# Editing a nanobody against the regulator protein of competence-specific genes

Target, the regulator protein of competence-specific genes: MDNAAIEEMFETLGPITIRRMFGGKGIYCDGVILAVEVNGEILLKGDAETAPALEEAGARQWAYDGKGKPVKMPYWSIPDSAYDDPDEMARWVKLAYTAALRAKK

Starting nanobody, numbered sequentially along its chain: QVQLVESGGGMVQPGGSLRLSCAASGFTYDDYYESWVRRAPGKGPEWVSTIFEDLGFTSYAESVEGRFTISRDNAKNTLYLQMNSLKPEDTALYYCAKHVVKNWKVAGSYWGQGTQVTVSS

Folding the sequences together gives this model.
């Protein structure tokens, strides 16, 4: 996904920063990471507070296959419905930012 | 040349604490994650903890969760493992590792020499 498309997706948060990482992208707002781009897909930061709603909407938690056993990462796919509904997309993006702020400590 | 140097091991009684350090030098690539792995006498390697600093993520083996904390100091390029409430079963040689990641795949791994932790009465 190109940077202009990412900026449009996250525009309701105001200014974002996109940084290259691991061959993909990290997406930051106010200096905290809230999303990553992995193989062309945007994954949103989540936690115990946001994961139930994300998964109920059909999102899947990222399982990273590094050395040894797969590791469940604190990033979820975006529910497919949000790609056709800008208001829904904005709600998921805001929840991701809230989860990112909680993890910053 | 790339180097990882562990320190902070030693002997401690059950219930005690230790902080391990892993100083890194010579790395020119920034896309990596780090881990601690231990090897108890007569046993194979056991994963202890992982940190993806850039992703804001840490994870722990069930046997150490709640007792051990992984962290790093980016200014010193040093990884830490704070070990509290130590048990005799934590006795092991502790290694730090850096795993270089390219296109979300591990491209190579670097290991330190290990530091010995001994927990006994």
């Amino acid at each position: 996904m190109d940077n202009a498309a990412i900026e449009e997706m996250f525009e309701t948060l105001g200014p974002i920063t996109i940084r290259r990482m691991f061959g993909g992208k990290g997406i930051y707002c106010d200096g905290v990471i809230l999303a990553v781009e992995v193989n062309g897909e945007i994954l949103l930061k989540g936690d115990a507070e946001t994961a139930p709603a994300l998964e109920e909407a059909g999102a899947r938690q990222w399982a990273y296959d590094g050395k040894g056993k797969p590791v469940k990462m604190p990033y979820w796919s975006i529910p497919d419905s949000a790609y056709d509904d800008p208001d829904e997309m904005a709600r998921w993006v805001k929840l991701a930012y809230t989860a990112a702020l909680r993890a910053k400590k | 040349q790339v180097q990882l140097v562990e320190s902070g091991g030693g002997m401690v009684q059950p219930g005690g604490s230790l902080r391990l350090s892993c100083a890194a030098s010579g790395f020119t690539y920034d896309d990596y994650y780090e881990s601690w792995v231990r090897r108890a006498p007569g046993k194979g390697p056991e994963w202890v903890s992982t940190i993806f600093e850039d992703l804001g993520f840490t994870s722990y083996a069930e046997s150490v969760e709640g007792r051990f904390t992984i962290s790093r100091d980016n200014a010193k390029n040093t990884l830490y493992l704070q070990m509290n409430s130590l048990k005799p079963e934590d006795t092991a040689l502790y290694y730090c590792a850096k795993h270089v990641v390219k296109n979300w795949k591990v491209a190579g791994s670097y290991w330190g020499q290990g530091t010995q932790v001994t927990v006994s009465s």

All structures and outcomes here were computed, not measured.

## F to W at position 52

The nanobody's F52, in CDR2, lay against target residues F22, Y64 and M73. The tryptophan mutant was classed as enhancing predicted affinity and became the working design. W52 kept the same three partners, although binder Y33 lost a hydrogen bond to the backbone of target K67. The larger ring probably filled this hydrophobic patch more fully.

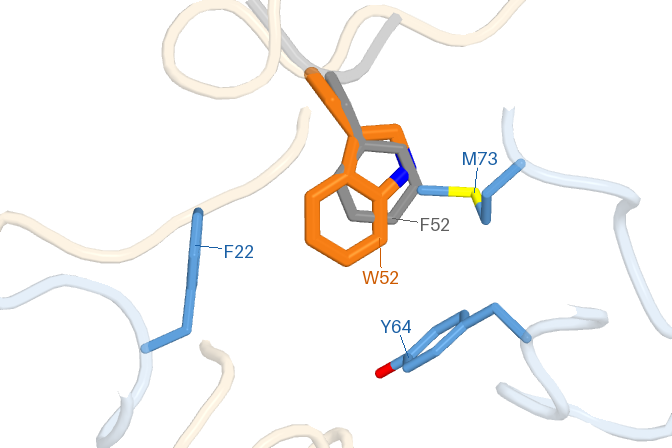
F to W at position 52, with the old side chain gray, the new one orange, and target F22, Y64 and M73 blue. Only one of the repeated predictions is pictured each time, with dashes for its possible hydrogen bonds; the text counts only contacts that most of the models share.

## V to I at position 101

V101, in CDR3, touched target F22. The isoleucine mutant showed poorer predicted binding and was dropped. I101 still touched F22, so the contacts did not explain the decline.

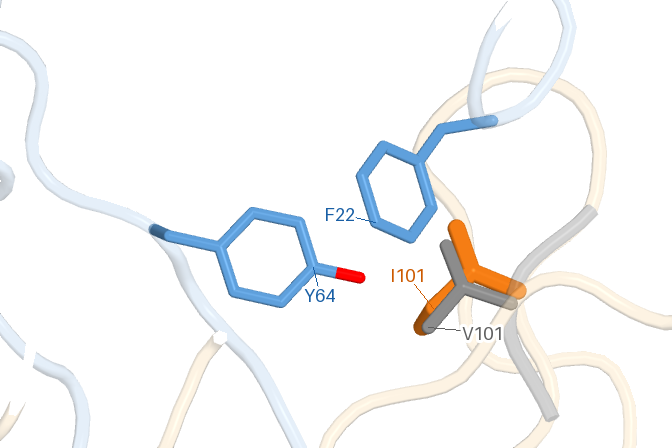
V to I at position 101, with target F22 and Y64.

## D to T at position 31

D31, in CDR1, rested against target M21 and F22 and hydrogen-bonded to the F22 backbone. With threonine, modelled association was disfavored relative to the working design. T31 kept both F22 contacts but lost M21, while binder V106 left target K67. Aspartate's shape or charge may have suited this spot better.

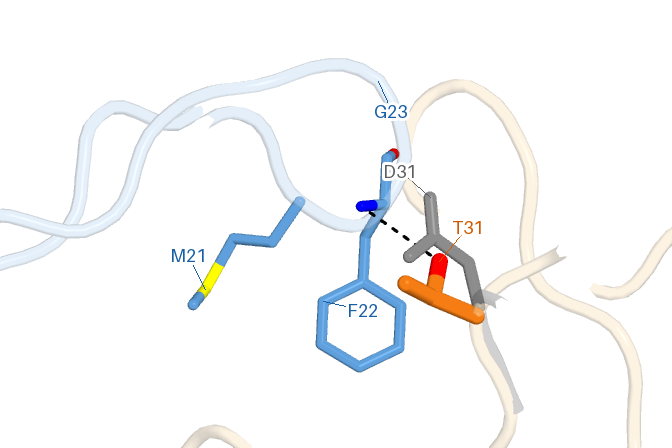
D to T at position 31, with target M21, F22 and G23.

## L to V at position 55

L55, in CDR2, touched target F22, and its backbone hydrogen-bonded to target K45 and Y75. The valine mutant was predicted to perform worse than the working design. V55 retained only the Y75 bond, and binder G56 also lost its bond to K45, though binder W104 gained target M21. Valine was probably too short to reach F22.

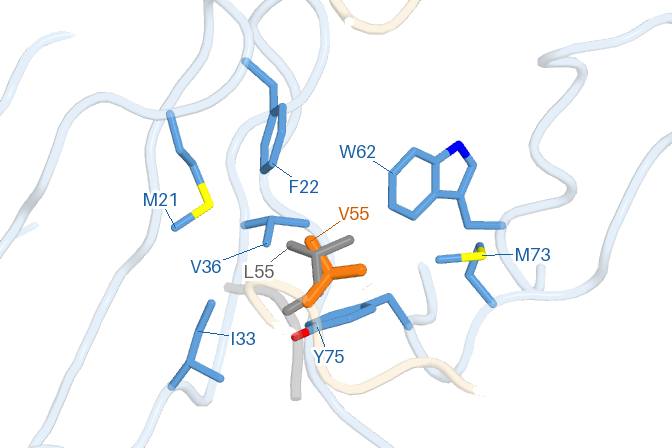
L to V at position 55, with target residues including F22 and Y75.

## W to Y at position 52

W52 sat against target F22, Y64 and M73. In the predictions, tyrosine was a large setback. Y52 held on to Y64 and M73 but lost F22, suggesting that its smaller, more polar ring covered the patch poorly.

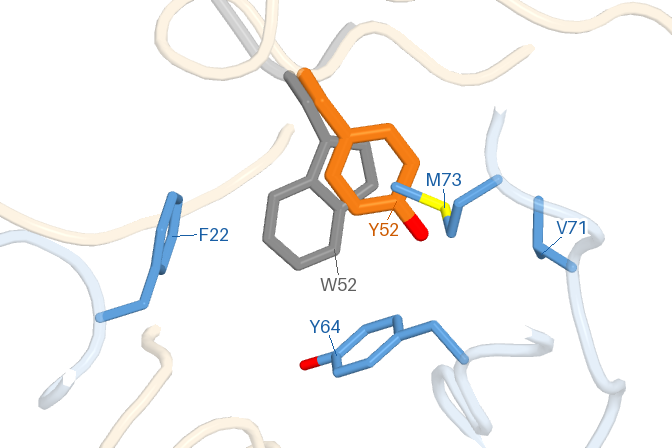
W to Y at position 52, with target F22, Y64, V71 and M73.

## N to W at position 103

N103, in CDR3, shared a backbone-to-backbone hydrogen bond with target F22. The tryptophan mutant was classed as roughly neutral for predicted affinity, and asparagine stayed. W103 preserved the bond and added contact with target G23. This position seemed to work mainly through its backbone.

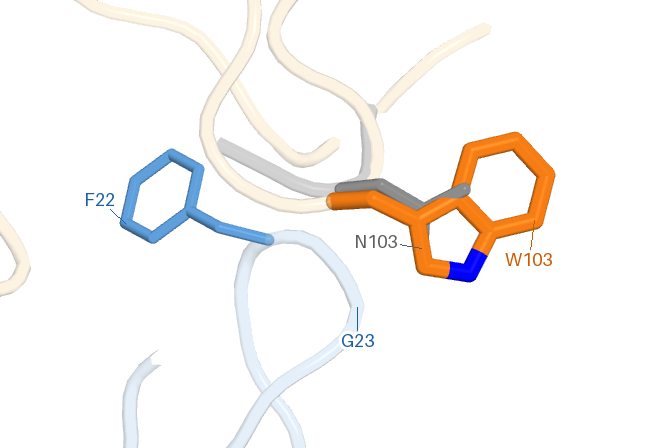
N to W at position 103, with target F22 and G23.

## Y to Q at position 33

Y33, in CDR1, only grazed target Y64. The glutamine mutant showed poorer computed binding. Q33 grazed Y64 too, but binder D54 and L55 lost target F22, and binder W104 lost its backbone bond to Y64. New contacts from D54 to target Y28 and from W104 to target M21 apparently did not compensate. Tyrosine may have helped position the neighboring loops.

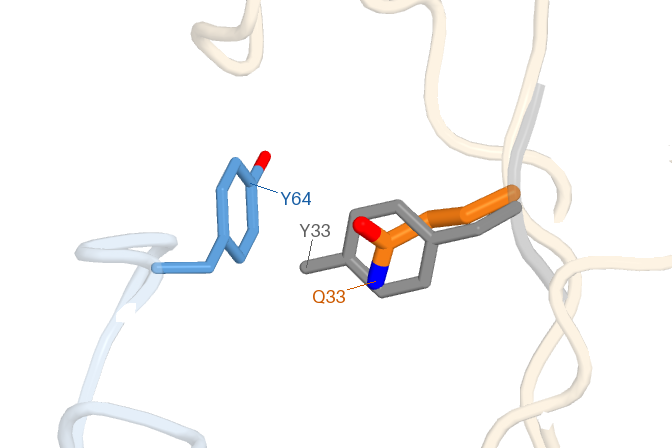
Y to Q at position 33, with target Y64.

## D to S at position 31

D31 contacted target M21 and F22. With serine there, predicted association was less favorable than in the working design. Like threonine, S31 kept the packing and hydrogen bond with F22 but lost M21. A small, neutral hydroxyl side chain seemed to do only part of aspartate's job.

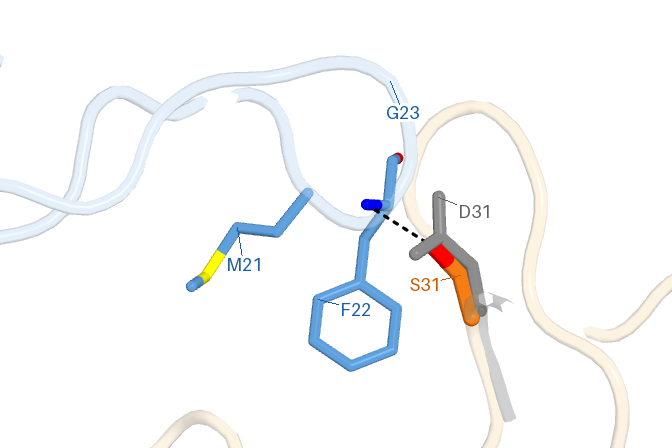
D to S at position 31, with target M21, F22 and G23.

## Y to R at position 33

Y33 made only glancing contact with target Y64. The arginine mutant was predicted to perform far worse than the working design. R33 remained peripheral, but binder G56 lost its bond to target K45, and binder V106 left target G66 and K67, although binder L55 gained packing against target Y75. This again suggested an indirect, supporting role for tyrosine.

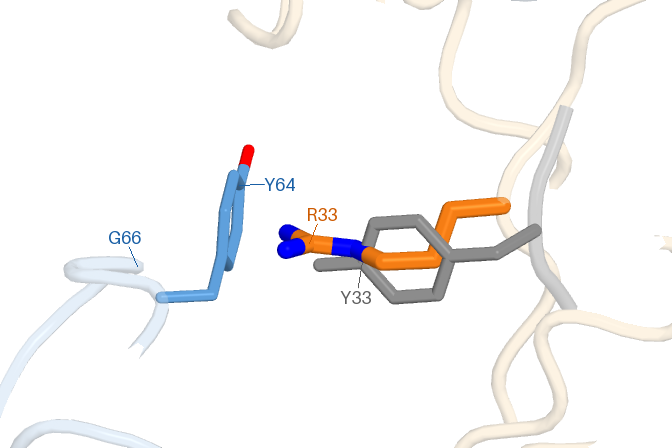
Y to R at position 33, with target Y64 and G66.

## D to Q at position 54

D54, in CDR2, leaned on target F22. Glutamine was a predicted improvement and joined the working design. Q54 had the same partner, so the contacts offered no clear explanation. A neutral amide may have been easier to bury beside an aromatic ring than a carboxylate.

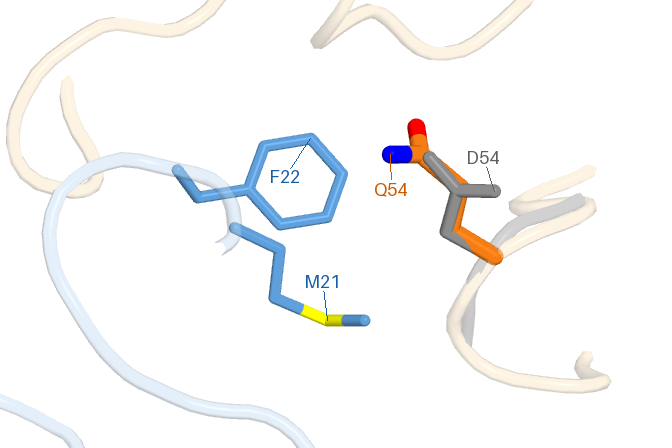
D to Q at position 54, with target M21 and F22.

## G to D at position 56 and V to P at position 106

G56, in CDR2, hydrogen-bonded through its backbone to target K45, while V106, in CDR3, now only brushed target Y64. The double mutant was classed as enhancing predicted affinity, and both edits were carried forward.

D56 kept the K45 bond, touched target I33 and formed a salt bridge with target K104, on a helix. P106 settled against target G66. Binder W104 lost its bond to Y64 and gained one to the backbone of target E37. Charge pairing and a stiffer CDR3 could both have helped, but neither edit was tested alone.

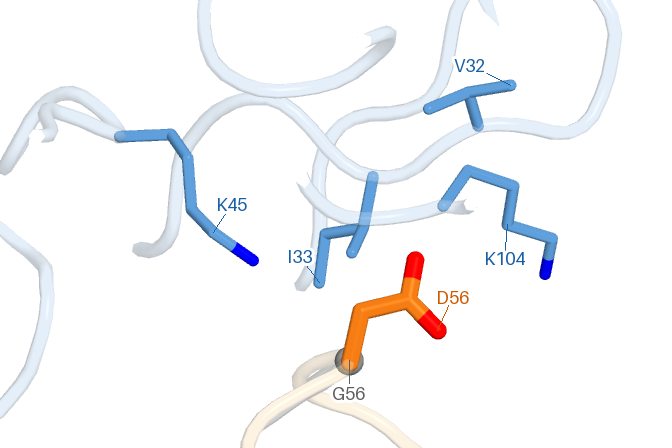
G to D at position 56, with target V32, I33, K45 and K104.

## W to V at position 52

W52 still spanned target F22, Y64 and M73. The valine mutant showed much poorer predicted binding. V52 reached only F22. Among other shifts, binder L55 lost F22 and binder D56 lost its bond to target K45. Valine was probably too small for the patch.

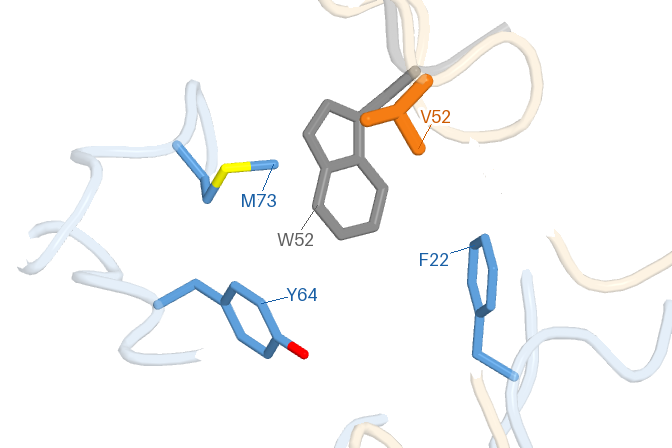
W to V at position 52, with target F22, Y64 and M73.

## W to F at position 52

This edit restored the starting residue where W52 met target F22, Y64 and M73. Modelled association was strongly disfavored relative to the working design. F52 touched all three, while binder L55 lost F22 and binder F57 gained target V71. Tryptophan's advantage seemed to lie in how fully it covered the same partners.

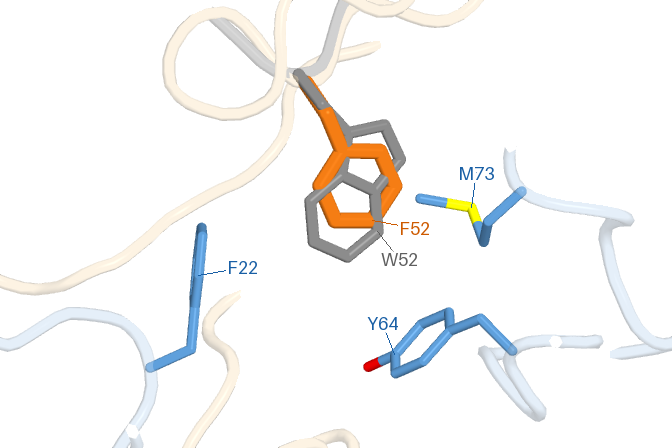
W to F at position 52, with target F22, Y64 and M73.

## D to L at position 31 and K to W at position 105

D31 engaged target M21 and F22, whereas the binder's K105, in CDR3, scarcely reached target Y64. The double mutant was predicted to perform far worse than the working design. It could not be placed reliably on the target, so there were no contacts to interpret, and neither edit could be singled out.

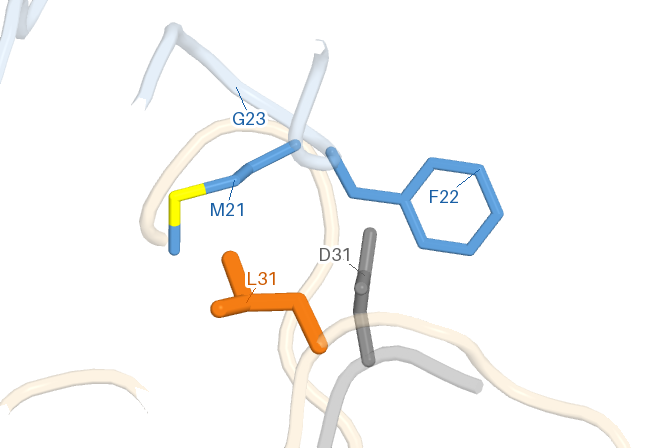
D to L at position 31, with target M21, F22 and G23.

## L to F at position 55 and D to W at position 56

L55 lay against target F22 and Y75, and D56 met target I33 and K104. Both bonded through their backbones to target K45. Together, the edits were a large predicted setback.

F55 added target M21, I33, V36 and M73 but lost leucine's backbone bond to Y75. W56 touched target V32 and K104 without the salt bridge or the K45 bond. The lost polar interactions may have outweighed the extra packing, though each edit's share was unclear.

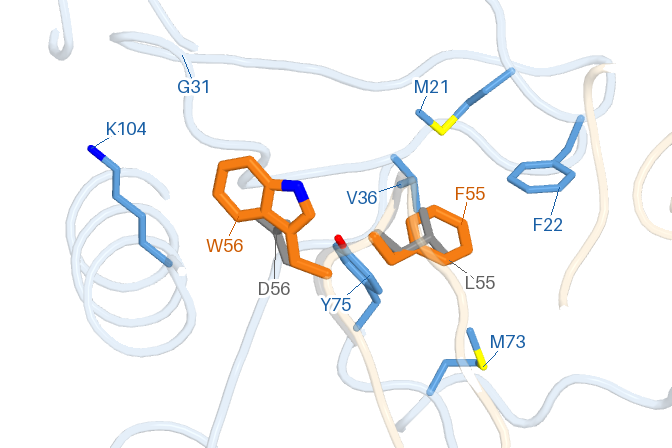
L to F at position 55 and D to W at position 56, with target residues including F22, Y75 and K104.

## L to Y at position 55

Besides touching target F22 and Y75, L55 made backbone bonds to target K45 and Y75. The tyrosine mutant was classed as sharply reducing predicted affinity. Y55 added target M21, V36, W62 and M73 but lost both bonds. Binder D56 left target I33 and traded its backbone bond to K45 for a salt bridge, while binder W104 lost its backbone bond to F22. The bulky ring probably pushed the loops out of alignment.

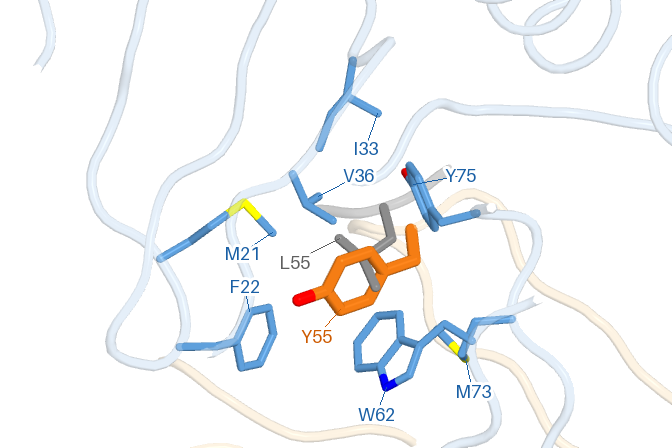
L to Y at position 55, with target residues including M21, F22, W62 and Y75.

## The final design

The best design combined F to W at position 52, D to Q at position 54, G to D at position 56 and V to P at position 106. It was predicted to bind far better than the starting nanobody, with a confidently modelled interface.

Final sequence: QVQLVESGGGMVQPGGSLRLSCAASGFTYDDYYESWVRRAPGKGPEWVSTIWEQLDFTSYAESVEGRFTISRDNAKNTLYLQMNSLKPEDTALYYCAKHVVKNWKPAGSYWGQGTQVTVSS

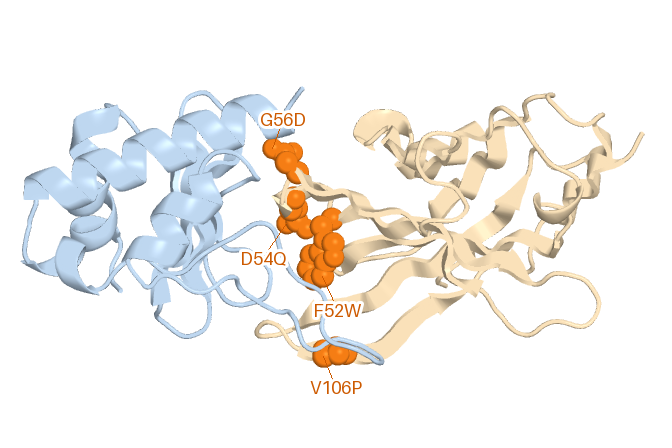
The final complex, with the target pale blue, the binder pale orange and the edited side chains as orange spheres.

## What this target wants from a binder

The predictions favored surrounding target F22 with all three CDRs. In CDR2, that meant tryptophan at 52, glutamine over aspartate at 54, and a mid-sized leucine at 55 with its backbone bonds intact. Aspartate at 56, paired with target K104, was favored together with proline at 106 in CDR3.

Elsewhere on the binder, the predictions preferred aspartate at 31, tyrosine at 33 despite its scant contact, and valine over isoleucine at 101. Position 103 bonded through its backbone and tolerated tryptophan. Two aromatics were never edited but also carried the interface: F57 against target M73 and P74, and W104 against target F22, V38 and W62.

The predictions argued against shrinking position 52, small hydroxyl side chains at 31, long polar ones at 33, and valine or tyrosine at 55. Extra packing was a poor trade when it cost CDR2 its backbone hydrogen bonds.